# Fitting a helical minibinder to a PPOX class F420-dependent oxidoreductase

This site posed a problem of mixed chemistry: a hydrophobic patch, built from a tryptophan and aliphatic side chains, lay among charged residues and exposed backbone. A binder had to cover the greasy surface without stranding the polar groups around it. The target was a PPOX class F420-dependent oxidoreductase from an Actinomycetota bacterium, and the binder a 65-residue helical miniprotein. All structures and outcomes here came from computation, not measurement.

Target sequence: MKHIDEPGAVAAIENARCISLTTFKKDRTAVSTPIWFNILDGKIVVTTEAEAWKTKRIANNPQVQFATCSLRGKVTGPTFHATARVLPATELPRVMAAKKRRYFTARLIQLMPSKRDQVAIEITPVR

Starting binder: DLLKLILKGMEKAADAENDDEAVKLFKAFVDDVIKNSGEDDAKIIKEYYPDFLELFMYFYYDRNN

Folding the sequences together gives this model.
């Protein structure tokens, strides 16, 4: 199953706690990382550090892939192809609020000894 | 407080070279906190350990990728 329009695909994604988000270096090397996510308006949204390598990779190449995965990144479902877009800073509060609703412990990150600027990324599956 | 100690352990354990070592360091940190806690606090930490581990793995992968 490689298209989000297939029956049951959205529900399977919504039932997972993580996706493995695959981004690509300039030399086309794939880098996959588990990440928390929400589905808002039919699109996947995540937050990550503004200076993270995945953010820089997306700015260079917006073509990404994702699949549901375990906590440690073991893929549990089909791979979807998508495009990613770093959202304007004005969208971060909305995405962060959704993250805190789905992942209650995300509220604790603000208590960490060091903090890093965040961005929101919108992931639109290829149809 | 207790929560701040666990979060400090997360930040230190996230410096590990790989996720296997990160998990080991985090667990060791939490075990030490439990050992030095009163019975009530130890019970709470043990009950919520899976949630702390989920948060830690999210933090580790976000910080290091």
């Amino acid at each position: 199953m490689k298209h989000i329009d297939e029956p049951g695909a959205v529900a399977a994604i919504e039932n997972a706690r993580c996706i493995s988000l695959t981004t690509f270096k300039k030399d086309r090397t794939a880098v996959s990382t588990p990440i928390w996510f929400n589905i808002l308006d039919g699109k996947i949204v995540v937050t990550t550090e503004a200076e993270a390598w995945k953010t820089k990779r997306i700015a260079n190449n917006p073509q990404v892939q994702f699949a549901t995965c375990s906590l440690r990144g073991k893929v549990t479902g089909p791979t979807f192809h998508a495009t990613a877009r770093v959202l304007p800073a004005t969208e971060l509060p909305r995405v962060m609020a959704a993250k805190k609703r789905r992942y209650f412990t995300a509220r604790l990150i603000q208590l960490m000894p060091s903090k890093r600027d965040q961005v929101a990324i919108e992931i639109t599956p290829v149809r | 407080d207790l929560l701040k100690l666990i979060l400090k352990g997360m930040e230190k354990a996230a410096d590990a070279e790989n996720d296997d070592e990160a998990v080991k360091l985090f667990k060791a940190f939490v075990d030490d906190v439990i050992k030095n806690s009163g019975e009530d606090d130890a019970k709470i930490i043990k009950e919520y350990y899976p949630d702390f581990l989920e948060l830690f793995m999210y933090f580790y992968y976000d910080r290091n990728n």

Binder helix 1 met the target's stretch from Leu108 to Ser114, helix 2 met its Arg72, and helix 3 ran past its Trp36. Each candidate carried mutations to the template, the best binder so far, and was judged against it.

## Helices 1 and 3 around the hydrophobic patch

The first candidate, Gly9→Ala, altered a helix 1 residue with no lasting target contact. Predicted affinity stayed about the same. Alanine made no steady contact either, and the template stood.

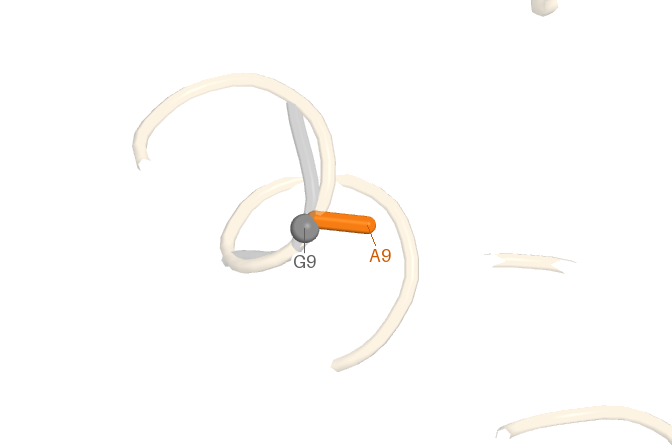
Gly9→Ala, with no target residue near enough to draw; close-ups show old side chains in gray, new ones in orange and target residues in blue. These views use one predicted model apiece and draw its polar contacts as dashes; the text follows the consensus of the predictions, so the two can differ.

Phe59→Ile replaced a helix 3 ring resting on target Met112. The mutation improved predicted binding and entered the template. Isoleucine kept that contact, and binder Met10 and Glu11 now reached Met112 too, suggesting that the smaller side chain let helix 1 settle closer.

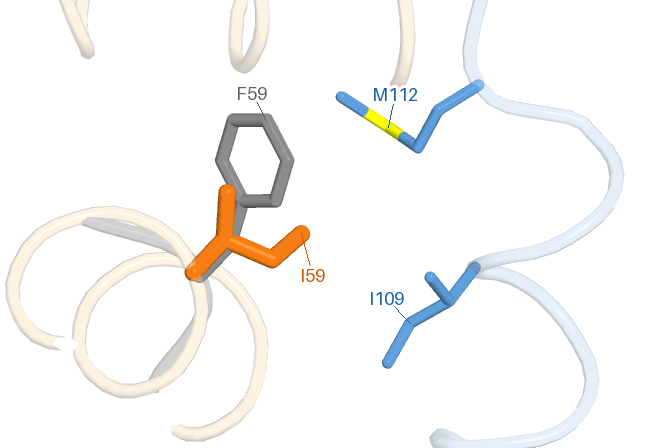
Phe59→Ile beside target Ile109 and Met112.

Leu55→Tyr enlarged a residue nestled among target Trp36, Thr105, Leu108 and Ile109. With it, the binder was expected to fall far short of the template. Tyrosine traded Ile109 for Met112, while binder Met10 lost target Met112 and binder Tyr58 lost target Ile109. The ring was probably too bulky, and leucine stayed.

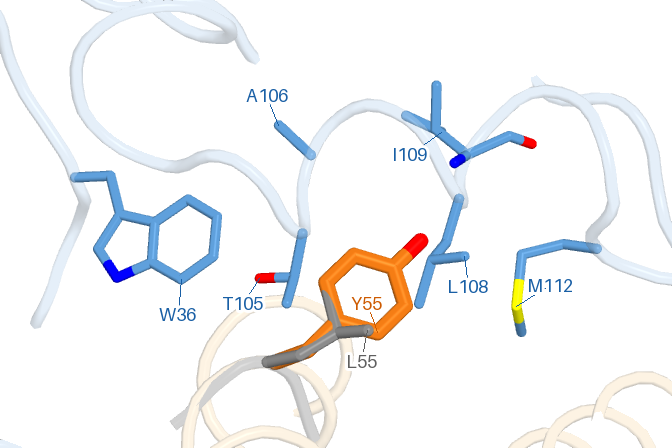
Leu55→Tyr among target Trp36, Thr105, Leu108, Ile109 and Met112.

## Polar groups along helix 3

Tyr61→Phe removed the hydroxyl from a residue that touched target Pro34 and Arg72 and hydrogen-bonded to the latter. This was predicted to leave binding essentially unchanged. The ring kept both neighbours without the hydrogen bonds, which apparently contributed little. The template retained tyrosine.

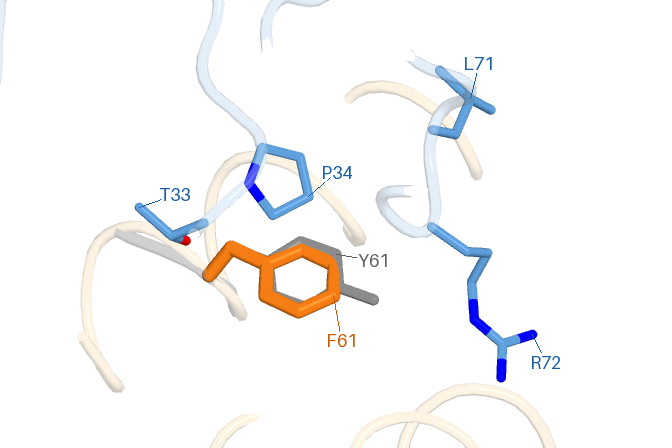
Tyr61→Phe near target Pro34 and Arg72.

Asp51→Asn neutralized a residue that only grazed target Thr105. The modelled hold was neither tighter nor looser. Asparagine remained just as peripheral and was not adopted.

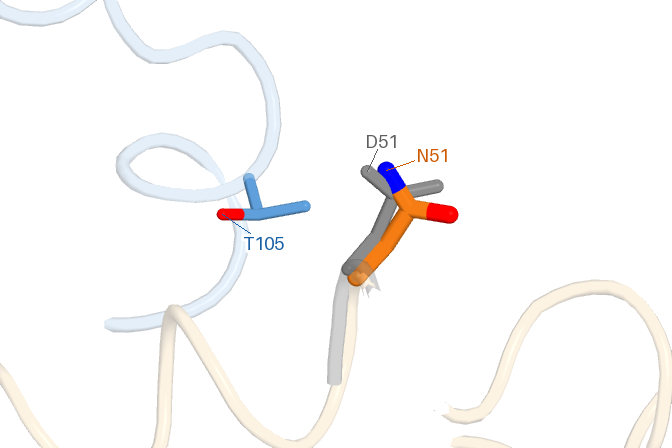
Asp51→Asn beside target Thr105.

Arg63→Gln replaced a side chain lying against the like-charged target Arg116. Predicted affinity went down, so arginine stayed. Glutamine merely brushed target Glu49 and Arg116; binder Met10 lost target Met112, and binder Glu11 its hydrogen bond to target Ser114. Arginine's reach may have outweighed the repulsion.

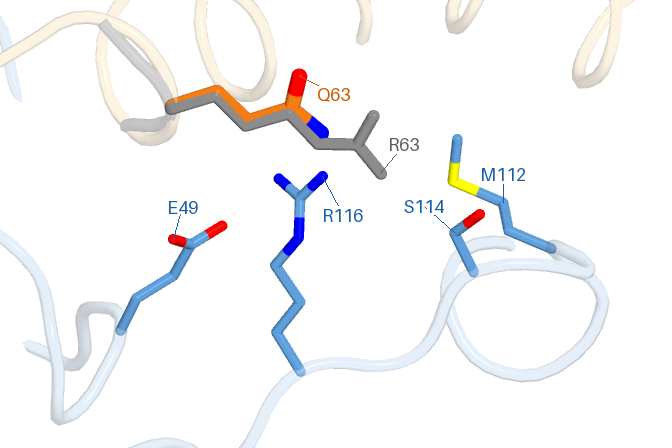
Arg63→Gln near target Glu49 and Arg116.

Tyr58→Gln exchanged a residue that contacted target Trp36, Lys99 and Ile109 and hydrogen-bonded to Lys99 and the Thr47 backbone. Once introduced, it strengthened computed binding and was carried forward. Glutamine lay against target Ile35 and Trp36 and bonded to the Trp36 backbone. Binder Glu54 gained packing with target Arg17 and a hydrogen bond to Trp36, while binder Tyr61 loosened its ties to target Arg72 and made a backbone hydrogen bond with target Lys54. The slimmer amide plausibly let helix 3 seat better.

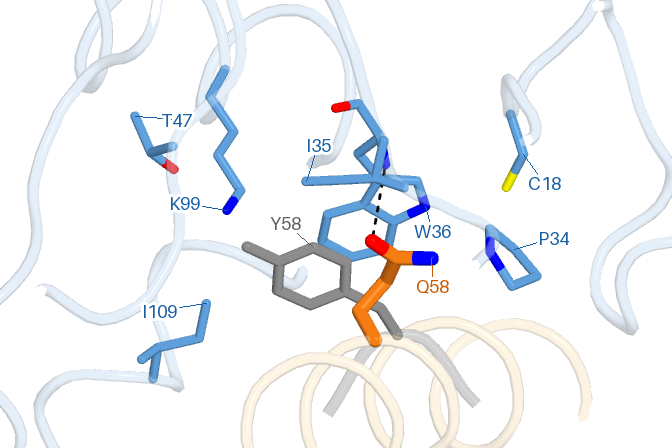
Tyr58→Gln with target Ile35, Trp36, Thr47, Lys99 and Ile109.

## The charged rim and the Trp36 surface

Next came Leu3→Trp + Asp20→Thr + Asp62→Tyr + Asn65→Leu. Leu3 had touched target Leu108, and Asn65 target Thr33 and Arg57. Asp20 and Asp62 had formed salt bridges with target Arg72 and Lys54, respectively, with Asp62 also bonding to target Thr48. This candidate was predicted to underperform the template and was dropped. Trp3 found no stable partner, and both bridges disappeared. New hydrogen bonds from Thr20 and Tyr62 perhaps failed to compensate, though no single mutation could be blamed.

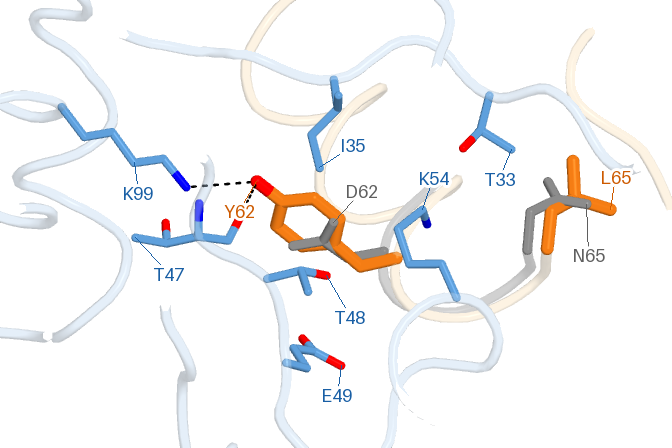
Asp62→Tyr + Asn65→Leu near target Thr33, Thr48, Glu49, Lys54 and Lys99.

Glu11→Asp + Val23→Leu + Phe52→Ala + Glu54→Gln spanned all three helices. On the target, Glu11 had bonded to Ser114, Val23 touched Arg72, Phe52 skimmed Leu108, and Glu54 engaged Arg17, Trp36 and Leu71. The set was predicted to make a far poorer binder and was discarded. Asp11 still bonded to Ser114, but Gln54 lost Trp36 and reduced the Arg17 salt bridge to a hydrogen bond. Packing around Arg72 also thinned, and Ala52 made no steady contact. Any of these losses could have contributed.

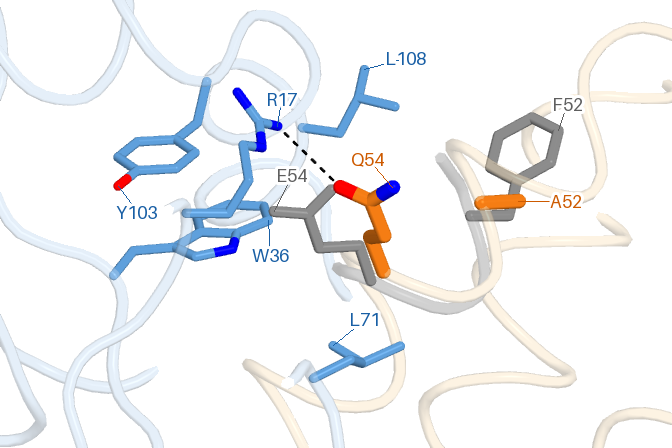
Glu54→Gln + Phe52→Ala with target Arg17, Trp36, Leu71 and Leu108.

Lys43→Glu reversed a helix 3 charge that had no regular target partner. The computed grip hardly changed. Glutamate found no partner either, and lysine remained.

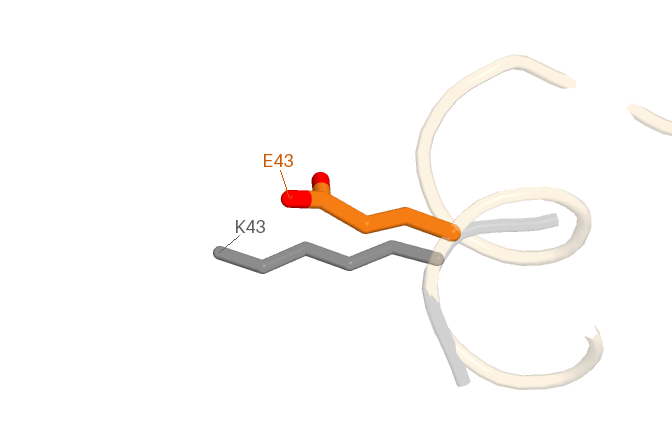
Lys43→Glu, with no target residue within drawing range.

Gln58→Lys put a charge where the amide had met target Ile35 and Trp36. Predicted affinity fell, and glutamine was retained. Lysine bonded to the backbone of target Thr47 instead of Trp36 and approached target Lys99. Binder Glu54 lost its Trp36 hydrogen bond, and binder Asp62 its bridge to target Lys54. Repulsion from Lys99 probably helped unsettle this network.

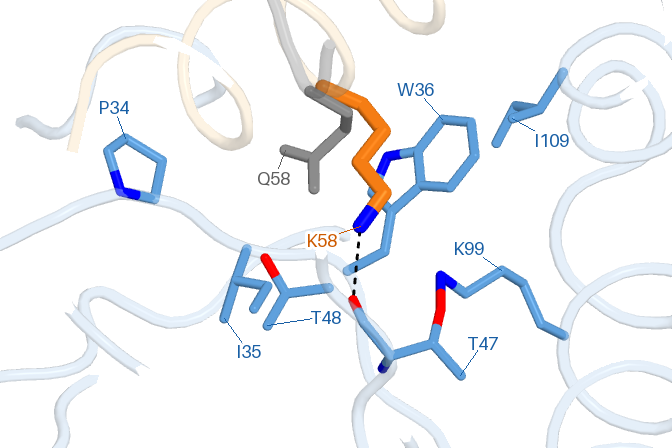
Gln58→Lys near target Trp36, Thr47 and Lys99.

Leu3→Phe + Asp19→Ser + Leu53→Pro + Ile59→Phe changed residues that contacted target Leu108, Arg72, Leu71 and Met112, respectively. Together they severely impaired modelled binding, and none was kept. The phenylalanines preserved their positions' contacts, but Ser19 gave up a salt bridge and Pro53 left Leu71. Proline may have distorted helix 3, and Phe59 undid an earlier gain, but their shares could not be separated.

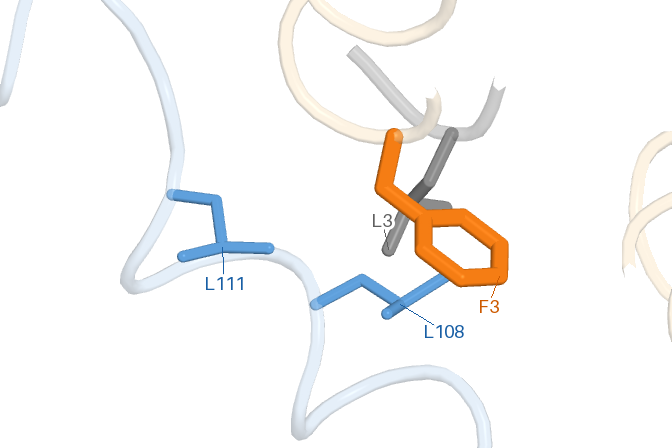
Leu3→Phe beside target Leu108 and Leu111.

Leu55→Tyr returned on the Gln58 template, where leucine still sat among target Trp36, Thr105, Leu108 and Ile109. The candidate was again expected to trail far behind and was set aside. This time tyrosine kept Ile109 but lost Leu108, and helix 1 rearranged its contacts around target Met112. The details differed, but crowding remained the likely cause.

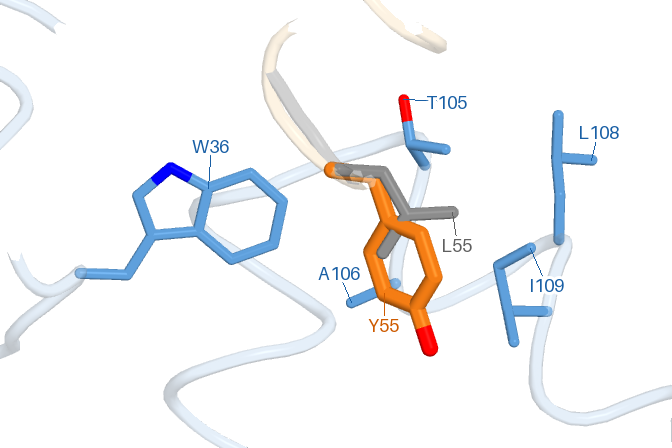
Leu55→Tyr among target Trp36, Thr105, Leu108 and Ile109.

## The binder's tail, outer surface and Ser114 contact

Gly9→Ala + Glu47→Lys + Met57→Leu + Asn65→Gln combined two positions lacking steady contacts with Met57, which touched target Leu71 and Arg72, and Asn65, which met target Thr33 and Arg57. The combination was predicted to give a better binder and became the template. Leu57 kept only Arg72, and Gln65 only the backbone hydrogen bond with Arg57, while binder Tyr61 picked up target Thr33. These contacts did not explain the gain. Better helix stability was conceivable, although Gly9→Ala alone had been neutral earlier.

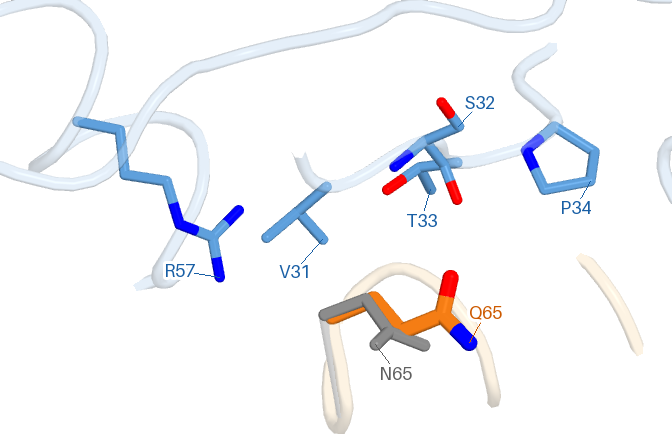
Asn65→Gln near target Thr33 and Arg57.

Glu11→Ser shortened a side chain that lay along target Met112, Pro113 and Ser114 and hydrogen-bonded to Ser114. The predicted hold became looser, so glutamate stayed. Serine touched only Pro113, presumably being too short to span the loop.

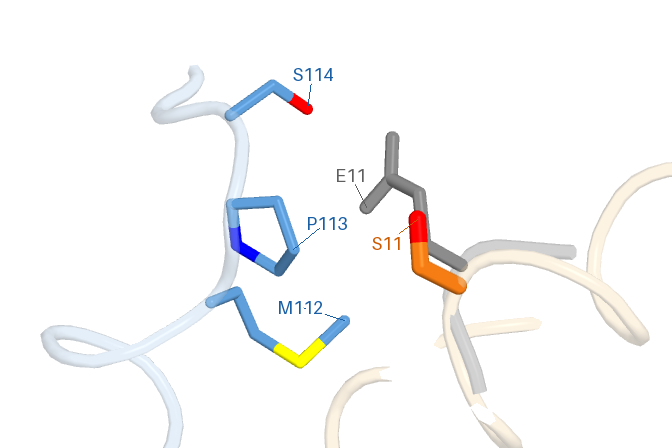
Glu11→Ser beside target Met112, Pro113 and Ser114.

Glu11→Pro replaced the same loop-binding glutamate. Predicted affinity dropped sharply, and the template stood. Proline touched only target Met112. Like serine it lost the Ser114 bond, and having no backbone NH it probably also disturbed helix 1.

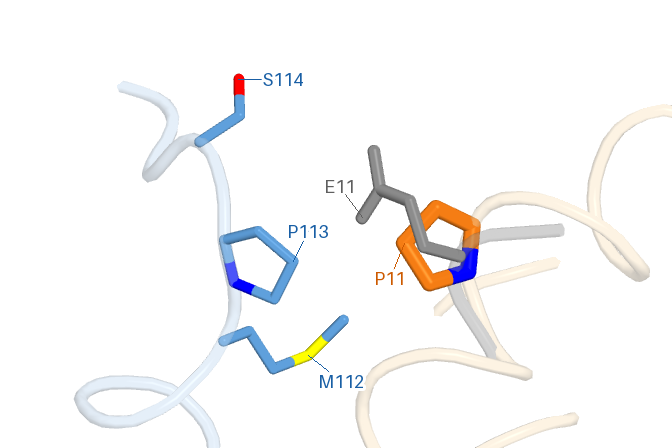
Glu11→Pro beside target Met112, Pro113 and Ser114.

Lys43→Glu was tried on the newer template, where lysine still lacked a steady contact. It had no appreciable effect on computed binding. Glutamate again did not engage the target and was not carried forward.

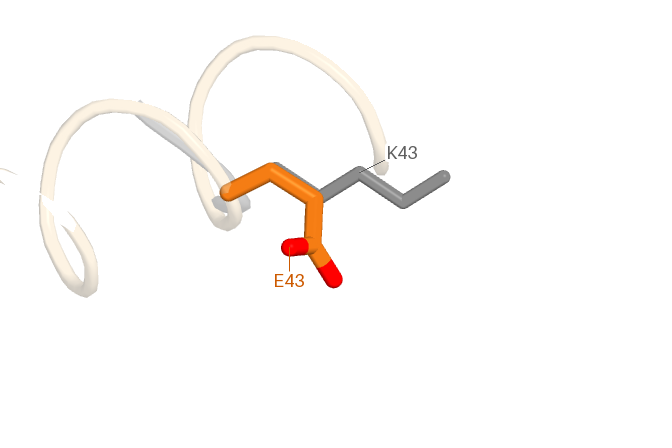
Lys43→Glu, with no target residue close enough to show.

## The interface as a whole

The best design carried Gly9→Ala + Glu47→Lys + Met57→Leu + Tyr58→Gln + Phe59→Ile + Asn65→Gln. It was predicted to bind far better than the starting binder, with a confidently modelled interface.

Final binder: DLLKLILKAMEKAADAENDDEAVKLFKAFVDDVIKNSGEDDAKIIKKYYPDFLELFLQIYYDRNQ

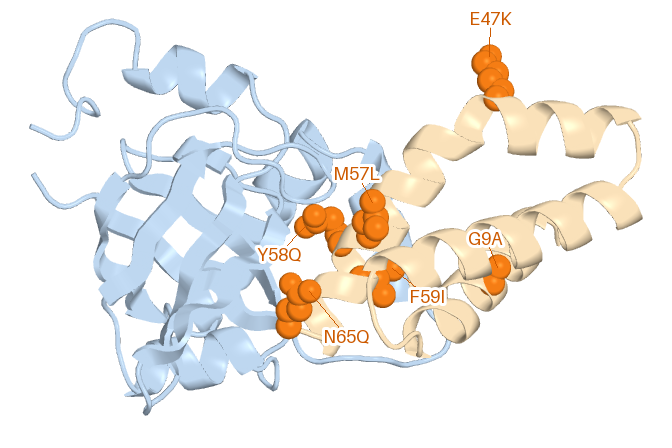
The final complex, with the target pale blue, the binder pale orange and side chains that differ from the start as orange spheres.

The predictions favored moderately sized side chains at the centre of the binder's interface: Leu55 in the hydrophobic patch, Ile59 against target Met112, and neutral Gln58 bonded to the target's Trp36 backbone. At the edges they favored a long Arg63 and an acidic residue at position 11 able to reach target Ser114. They also appeared to favor salt bridges from binder Asp19 and Asp20 to target Arg72, Glu54 to target Arg17, and Asp62 to target Lys54, though these were altered only in combinations. Binder positions 9, 43, 51 and 61 tolerated the substitutions tried. The predictions argued against tyrosine at 55 or 58, phenylalanine at 59, lysine at 58 beside target Lys99, and proline within the contacting helices.